User: A phenylalanine on one helix of my target, a phosphopantetheine-binding protein from Bacteroidota, sits between the two chains of an antibody Fv. How is it held?

Target: MNETELKKIILQSLKKVAPDTNPEILQAGDKIREKLDMDSFDALRFIVELNEKTGVDIPEEDYWKIVTLKDLMHYIMKK

Starting Fv: VH: QVQLVQSGAEVKKPGASVKVSCKASGYTSTYQLINWVRQAPGQGLEWMGWILIDLGMTNYAQKVQGRVTMTADTSTSTAYMDLRSLRSDDTAVYYCARLNLYSSDANNFVWGQGTTVTVSS VL: DIVMTQTPLSLSVTPGQPASISCKSSQSLSFSSRNPSLYWYLQKPGQPPQLLIYKASNRASGVPDRFSGSGSGTDFTLKISRVEAEDVGIYYCMQKRNIPVTFGQGTKVEIK

Structure prediction before any mutation:
Amino acid sequence: MNETELKKIILQSLKKVAPDTNPEILQAGDKIREKLDMDSFDALRFIVELNEKTGVDIPEEDYWKIVTLKDLMHYIMKK
Amino acid sequence: QVQLVQSGAEVKKPGASVKVSCKASGYTSTYQLINWVRQAPGQGLEWMGWILIDLGMTNYAQKVQGRVTMTADTSTSTAYMDLRSLRSDDTAVYYCARLNLYSSDANNFVWGQGTTVTVSS
Amino acid sequence: DIVMTQTPLSLSVTPGQPASISCKSSQSLSFSSRNPSLYWYLQKPGQPPQLLIYKASNRASGVPDRFSGSGSGTDFTLKISRVEAEDVGIYYCMQKRNIPVTFGQGTKVEIK
């Protein structure tokens, strides 16, 4: 899976979890939860959706490593 | 639609353990997040943690960390909360509250009827 | 942890009169959104909590329109335009912006 495909999956997953938002506005350095105003359960929903679509399991101890869009893409690409 | 039925009341001595069950009916196979919330007599609501049934992922409130284990059996759509080393201040009504992570109505918990746990010597 | 503070803790209301309950959070429940992670529940005697208002201002399904929520940032209000006998119970605000999920202390509403 390349970066373009992964970014598409991430943005689609965010739109599913937070349909009142526009994930397309995210820049690489944006903090996802802050930019999209996601609560703790929206964030959990997103992690589950990513697991379904990418097969990558992100354990709770790693949540600090996926704060920005860039960090999240790097984390998943490394797996 | 979805109903949560909890196990019956328990009376325990200090130092014992209790295991409360929460069975969902009408449950689909989608990911279900079961929260546990307790309420001491005459007091407010206290969140204890959650379990994501299909993945077994958990998160525990710090006040009960180390004493609580939340588990699930997906084949029976049942979540469990096991609280160990009971003290008198664990006397409370224990609620399970389900959130369907894939439901469009993710803002509304479905609550069980509550399970009274009394810890007395 | 986000501390939720309700005022008043007790309210005695003549039937048909309005009531107002304040909830203040120790941290903002949103960064820039119209959707603060703030919820109002009513717990009637002997019952589990029932959702009244989600995301600060949206009425849950089946909730009468005499209930309204407002507020943003750290300051939130639940209003009951005309209190009825069936509205008796304890009202809680709740946040799920961050873990742990936290509740206000509760506001007991009674009829005079």

Model: Every structure and binding outcome here is a computer prediction, not a measurement. Binder residues carry HC or LC for heavy or light chain, unlabelled residues are the target's, and numbering is sequential along each chain.

That phenylalanine, F41, is surrounded by HC L33, HC W50, HC L99, HC F109, LC K96, LC I99 and LC V101. The heavy chain also covers the helix from L44 to E52, while the light chain meets the stretch from R33 to S40. Each variant is compared with the template, the best design so far.

User: With HC N59M/LC F31H, would the binder hold the target more firmly?

Model: No, it is predicted to hold about as firmly, so the template stays. HC M59 trades a hydrogen bond to E60 for packing against it. LC H31, like the phenylalanine, rests on E34 and hydrogen-bonds to D37 through its backbone.

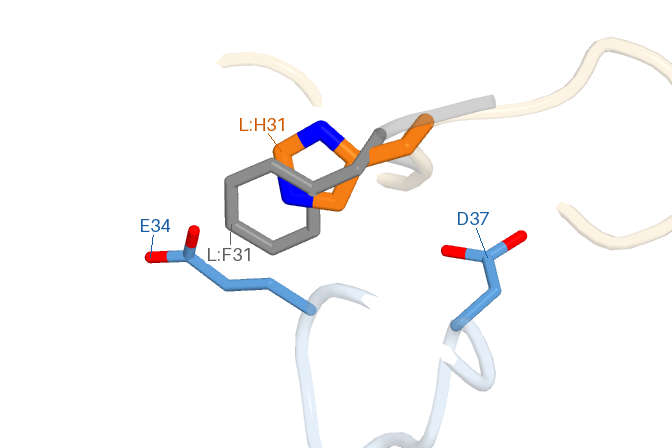
LC F31H beside E34 and D37, with the old side chain gray, the new one orange and target residues blue. Here and below, any dashes link polar atoms that lie close in one sampled model; only those that persist from model to model count as bonds in the text.

User: Would HC T58D/HC Y102F tighten or loosen the grip?

Model: Neither, by prediction, and the template stands. HC position 58 only grazes E60 either way. The ring at HC 102 stays on V48 but exchanges K16 for E49. Elsewhere, LC K55 gains a salt bridge to D39, while LC I99 leaves F41.

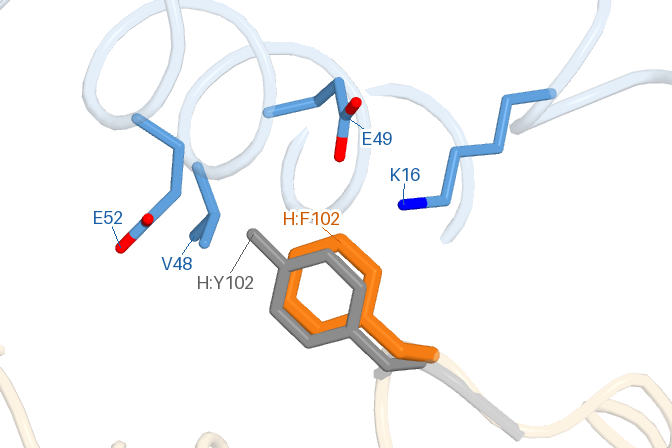
HC Y102F with K16, V48, E49 and E52.

User: Tell me plainly whether LC V101A helps or harms binding.

Model: It harms predicted binding and is dropped. The valine lies against F41, and alanine probably leaves a gap there, though the variant's pose is too uncertain to show this.

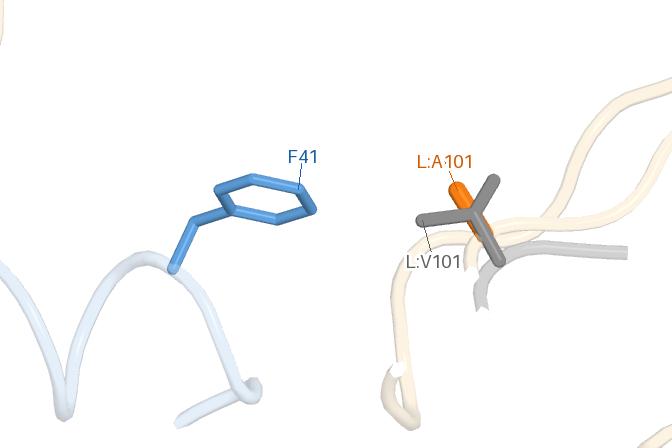
LC V101A next to F41.

User: Would HC W50R/LC F31H give a firmer hold?

Model: No, the modelled hold is far weaker, so neither is kept. No reliable pose emerges. The histidine was tolerated earlier, which casts suspicion on HC W50R without isolating it: a charged side chain replaces a broad ring that covers the hydrophobic F41 and L44.

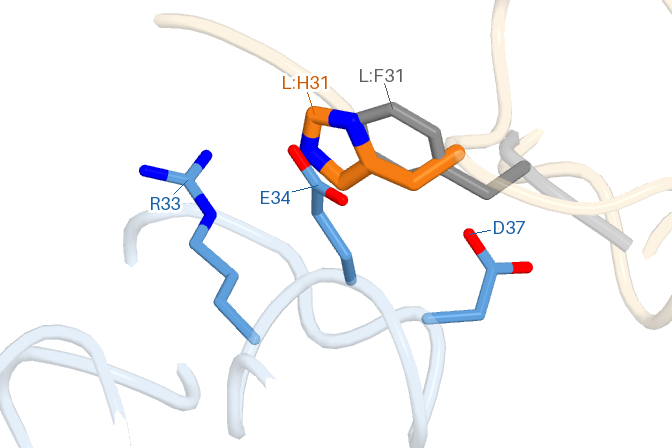
LC F31H with R33, E34 and D37.

User: Does LC S33T tighten the grip or loosen it?

Model: Neither, going by the prediction, so serine stays. Neither side chain makes steady contact with the target from this spot in CDR-L1, so the added methyl group presumably has nothing to engage.

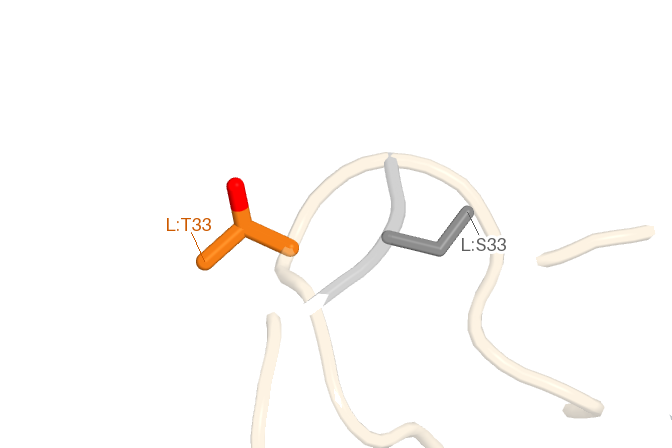
LC S33T, with the old binder laid onto the new pose and no target residue near enough to draw.

User: Does LC R97L help or harm?

Model: It helps predicted binding, and this variant becomes the template. The arginine in CDR-L3 sits near the target's R33, another positive charge. Leucine keeps the backbone hydrogen bonds to R33 and S40, gives up a bond to the M38 backbone and packs against D39. R33 now engages LC F31 and LC N98, although LC S37 loses its bond to D39. Separating the two bulky arginines may let R33 settle against the binder.

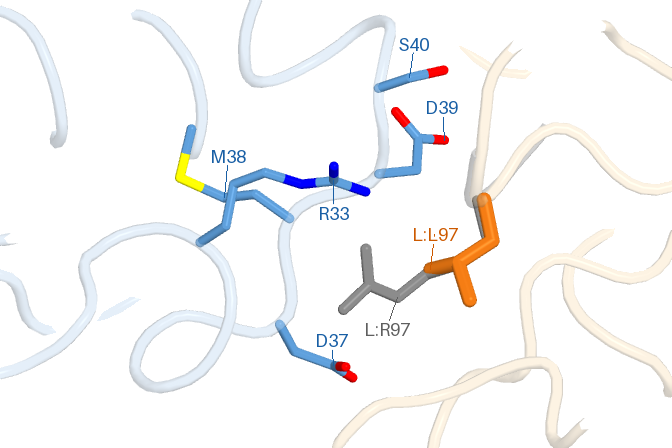
LC R97L among R33, D37, M38, D39 and S40.

User: With LC F31Y, would the binder hold on more firmly?

Model: No, the computed hold is about the same, and the template is unchanged. Both rings lie against R33 and E34, with the same backbone bond to D37. The added hydroxyl finds no partner on the target here.

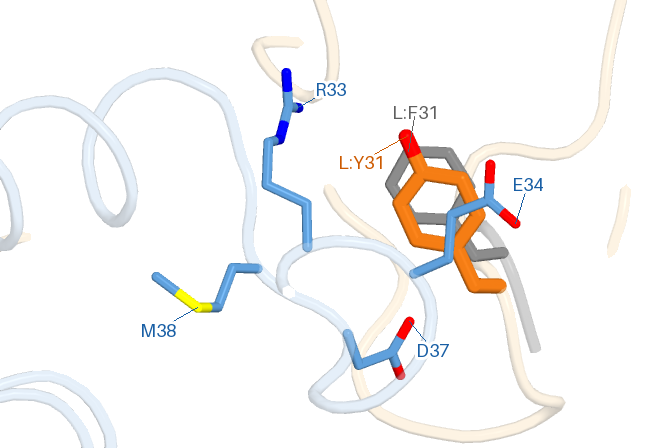
LC F31Y with R33, E34, D37 and M38.

User: Would LC K96D/LC I99L tighten or loosen things?

Model: They loosen the predicted grip and are set aside. LC K96 forms a salt bridge with D39, whereas aspartate puts two negative charges together. LC L99 touches S40 in place of F41, and HC N107 picks up contacts with D39, F41 and R45. The charge reversal is a plausible cause, but the two changes cannot be separated.

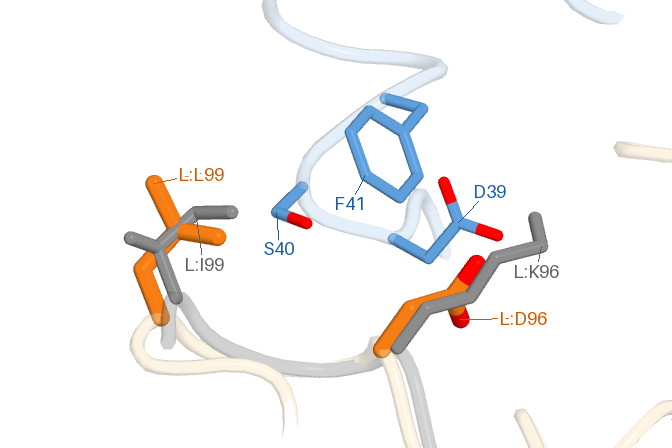
LC K96D/LC I99L beside D39, S40 and F41.

User: Plainly, does HC Y102R/LC R34A help or harm?

Model: It helps in the prediction, and both changes join the template. In CDR-H3, HC Y102 touches K16 and hydrogen-bonds to E49. Arginine instead lies along V48 and forms salt bridges with E49 and E52, which may outweigh its closeness to the positive K16. LC R34A removes a side chain that only brushes D37. The salt bridges are an appealing explanation, though either change could contribute.

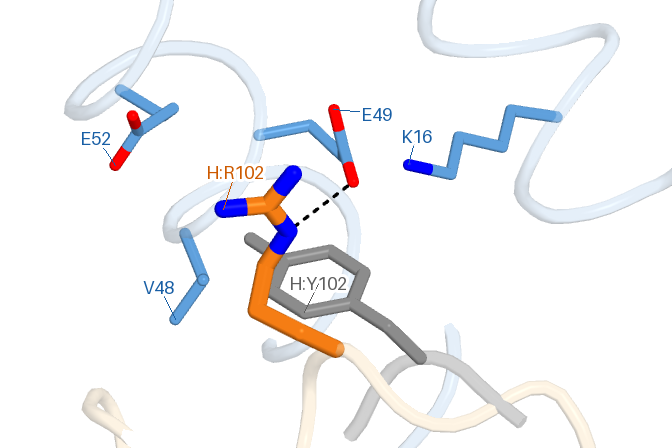
HC Y102R with K16, V48, E49 and E52, the old binder laid onto the new pose.

User: Would the hold be firmer with LC F31G?

Model: No, it is predicted to be far weaker, so the ring stays. Glycine preserves the backbone bond to D37 but loses the packing against R33, E34 and D37, and its flexibility may unsettle CDR-L1. The salt bridge from LC K55 to D39 also disappears.

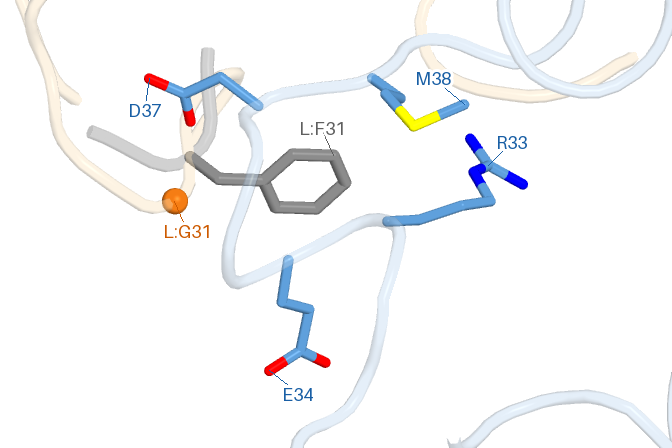
LC F31G with R33, E34, D37 and M38.

User: Would LC L97K tighten or loosen the grip?

Model: Likely neither, as modelled, and leucine remains. Lysine loses the packing on D39 but keeps backbone bonds to R33 and S40. Since lysine is also positive, the earlier drawback of arginine seems to involve its shape or placement near R33 rather than charge alone.

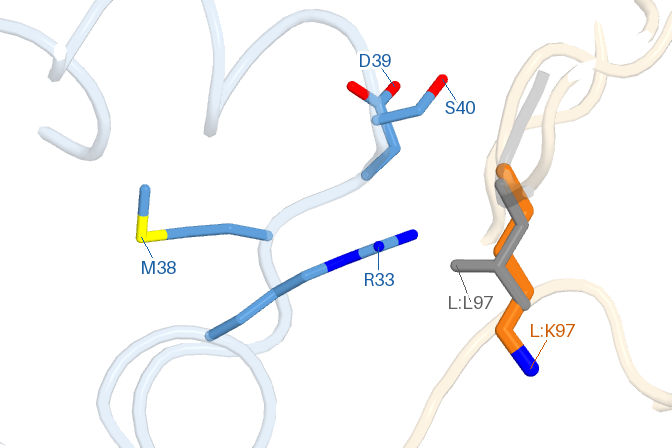
LC L97K among R33, M38, D39 and S40.

User: Does HC S104P/HC F109W/LC F31Y help or harm binding?

Model: It helps computed binding, and all three enter the template. HC W109 offers F41 a larger ring, while HC L99 loses touch with it. LC Y31 keeps its packing and now hydrogen-bonds to R33, as LC N98 stops doing so. HC position 104 has no steady contact before or after, though proline could stiffen CDR-H3. LC F31Y alone made little difference earlier, so the gain may come from the heavy-chain changes or from the combination.

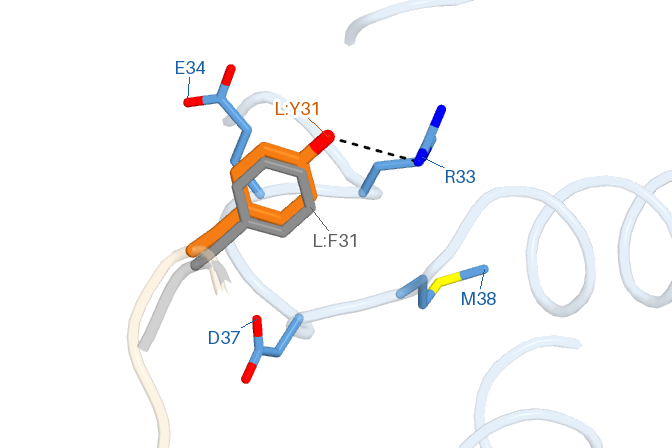
LC F31Y beside R33, E34, D37 and M38.

User: With LC S33R/LC K55F, would the binder hold more firmly?

Model: No, far less firmly by prediction, and the pair is dropped. LC K55 forms salt bridges with D39 and D42, whereas phenylalanine makes no lasting contact. Nor does LC R33, replacing a serine that grazes D37. LC S37 also loses its bond to D39. Taking partners away from this acidic patch probably accounts for much of the loss.

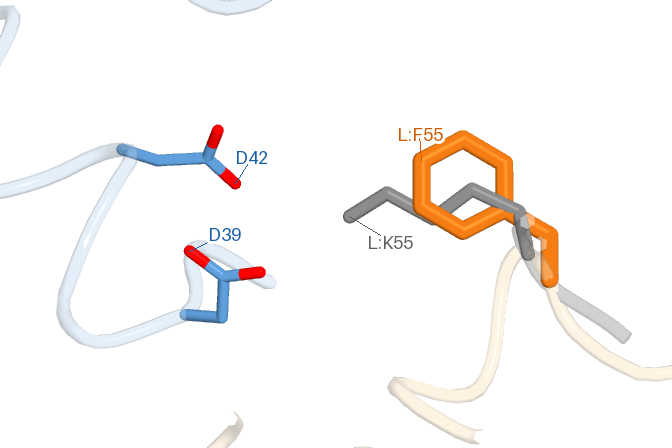
LC K55F with D39 and D42.

User: Is the grip tighter or looser with HC W109N/LC Y31W?

Model: Much looser, as modelled, so the template stays. The small, polar HC N109 gives up the tryptophan's contact with F41. LC W31 touches only E34, losing the packing and hydrogen bonds to R33 and D37, perhaps because it is too bulky. Either loss could matter, and new heavy-chain contacts with R45 and V48 apparently do not compensate.

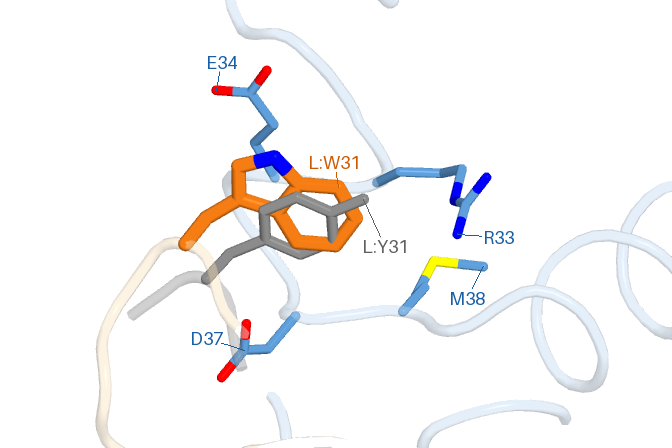
LC Y31W with R33, E34, D37 and M38.

User: Tell me whether HC Y31F/LC Y31F helps or harms.

Model: It harms predicted binding, so both tyrosines remain. The rings keep most of their packing, but without hydroxyls HC F31 cannot hydrogen-bond to N51 and E52, nor LC F31 to R33. HC R102 also loses its salt bridge to E49. Since the two rings performed alike at LC 31 in an earlier template, the heavy-chain hydroxyl may matter more.

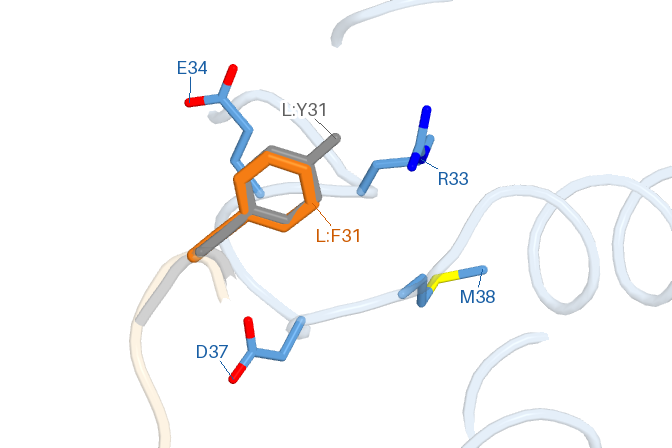
LC Y31F with R33, E34, D37 and M38.

User: Would HC M57K/HC L101I/LC I99D make the hold firmer?

Model: No, the expected hold is far weaker, and none is kept. HC K57 exchanges packing on Y63 for a salt bridge to D57 and a bond to the I58 backbone. HC I101 still touches L44, R45 and V48 but loses its backbone bond to R45. LC D99 bonds to S40, where isoleucine only skims S40 and F41. Hydrogen bonds to N51 and E60 vanish too. Those losses, or a charge placed near F41, may outweigh the new polar contacts, but no single change can be blamed.

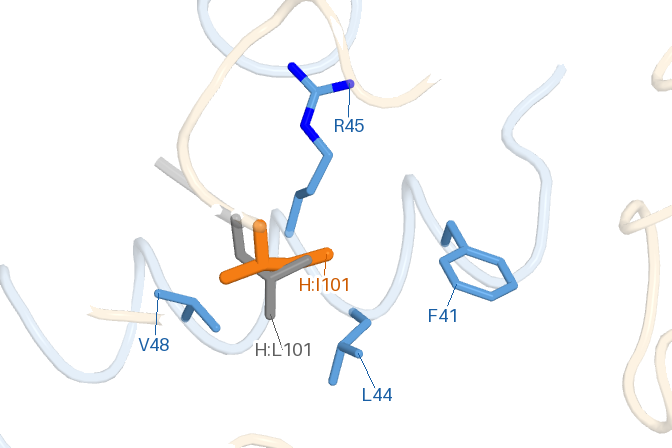
HC L101I among F41, L44, R45 and V48.

User: Would HC M57W tighten or loosen the grip?

Model: Neither, in the prediction, so methionine stays. Tryptophan leaves Y63 for L44, I47 and D57. Meanwhile HC Y31 loses its bond to N51, and HC L101 and HC R102 come off V48, so gains and losses may cancel.

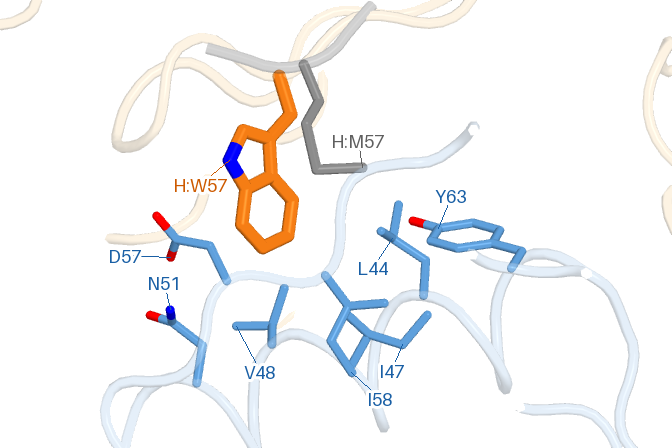
HC M57W with L44, I47, V48, N51, D57, I58 and Y63.

User: Which design comes out best overall?

Model: The one carrying HC Y102R/HC S104P/HC F109W/LC F31Y/LC R34A/LC R97L. It is predicted to bind far better than the start, with a confidently modelled interface.

Final Fv: VH: QVQLVQSGAEVKKPGASVKVSCKASGYTSTYQLINWVRQAPGQGLEWMGWILIDLGMTNYAQKVQGRVTMTADTSTSTAYMDLRSLRSDDTAVYYCARLNLRSPDANNWVWGQGTTVTVSS VL: DIVMTQTPLSLSVTPGQPASISCKSSQSLSYSSANPSLYWYLQKPGQPPQLLIYKASNRASGVPDRFSGSGSGTDFTLKISRVEAEDVGIYYCMQKLNIPVTFGQGTKVEIK

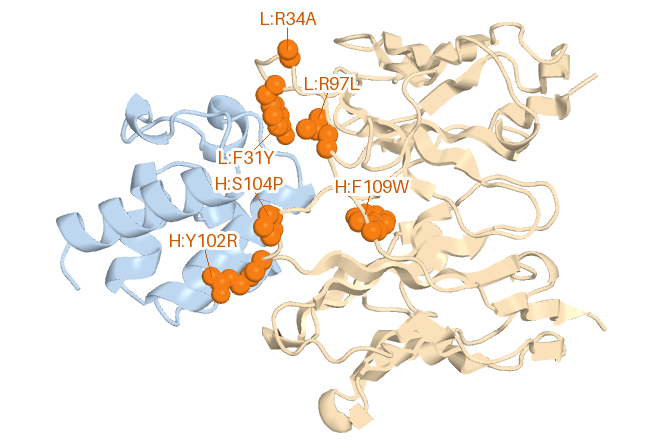
The whole final complex, with the target pale blue, the binder pale orange and side chains that differ from the start as orange spheres.

User: So what does this target want from a binder?

Model: The predictions favor a largely hydrophobic pocket for F41, with large rings at HC W50 and HC W109 and aliphatic walls at HC L33 and LC V101. Along the helix, they favor HC L101 against L44, R45 and V48, the hydroxyl of HC Y31 toward N51 and E52, and a long positive side chain, HC R102, toward E49 and E52.

On the light chain, they favor LC K55 and LC K96 at the acidic patch of D39 and D42, and tyrosine or phenylalanine at LC 31 over R33, E34 and D37. LC 97 bonds through its backbone and does better with leucine or lysine than with arginine.

They argue against shrinking LC V101 or stripping the ring from LC 31. Less certainly, because these changes come in combinations, they disfavor new charged or small polar side chains around F41, tryptophan at LC 31, removing the hydroxyls of both HC Y31 and LC Y31, and replacing either lysine that faces D39.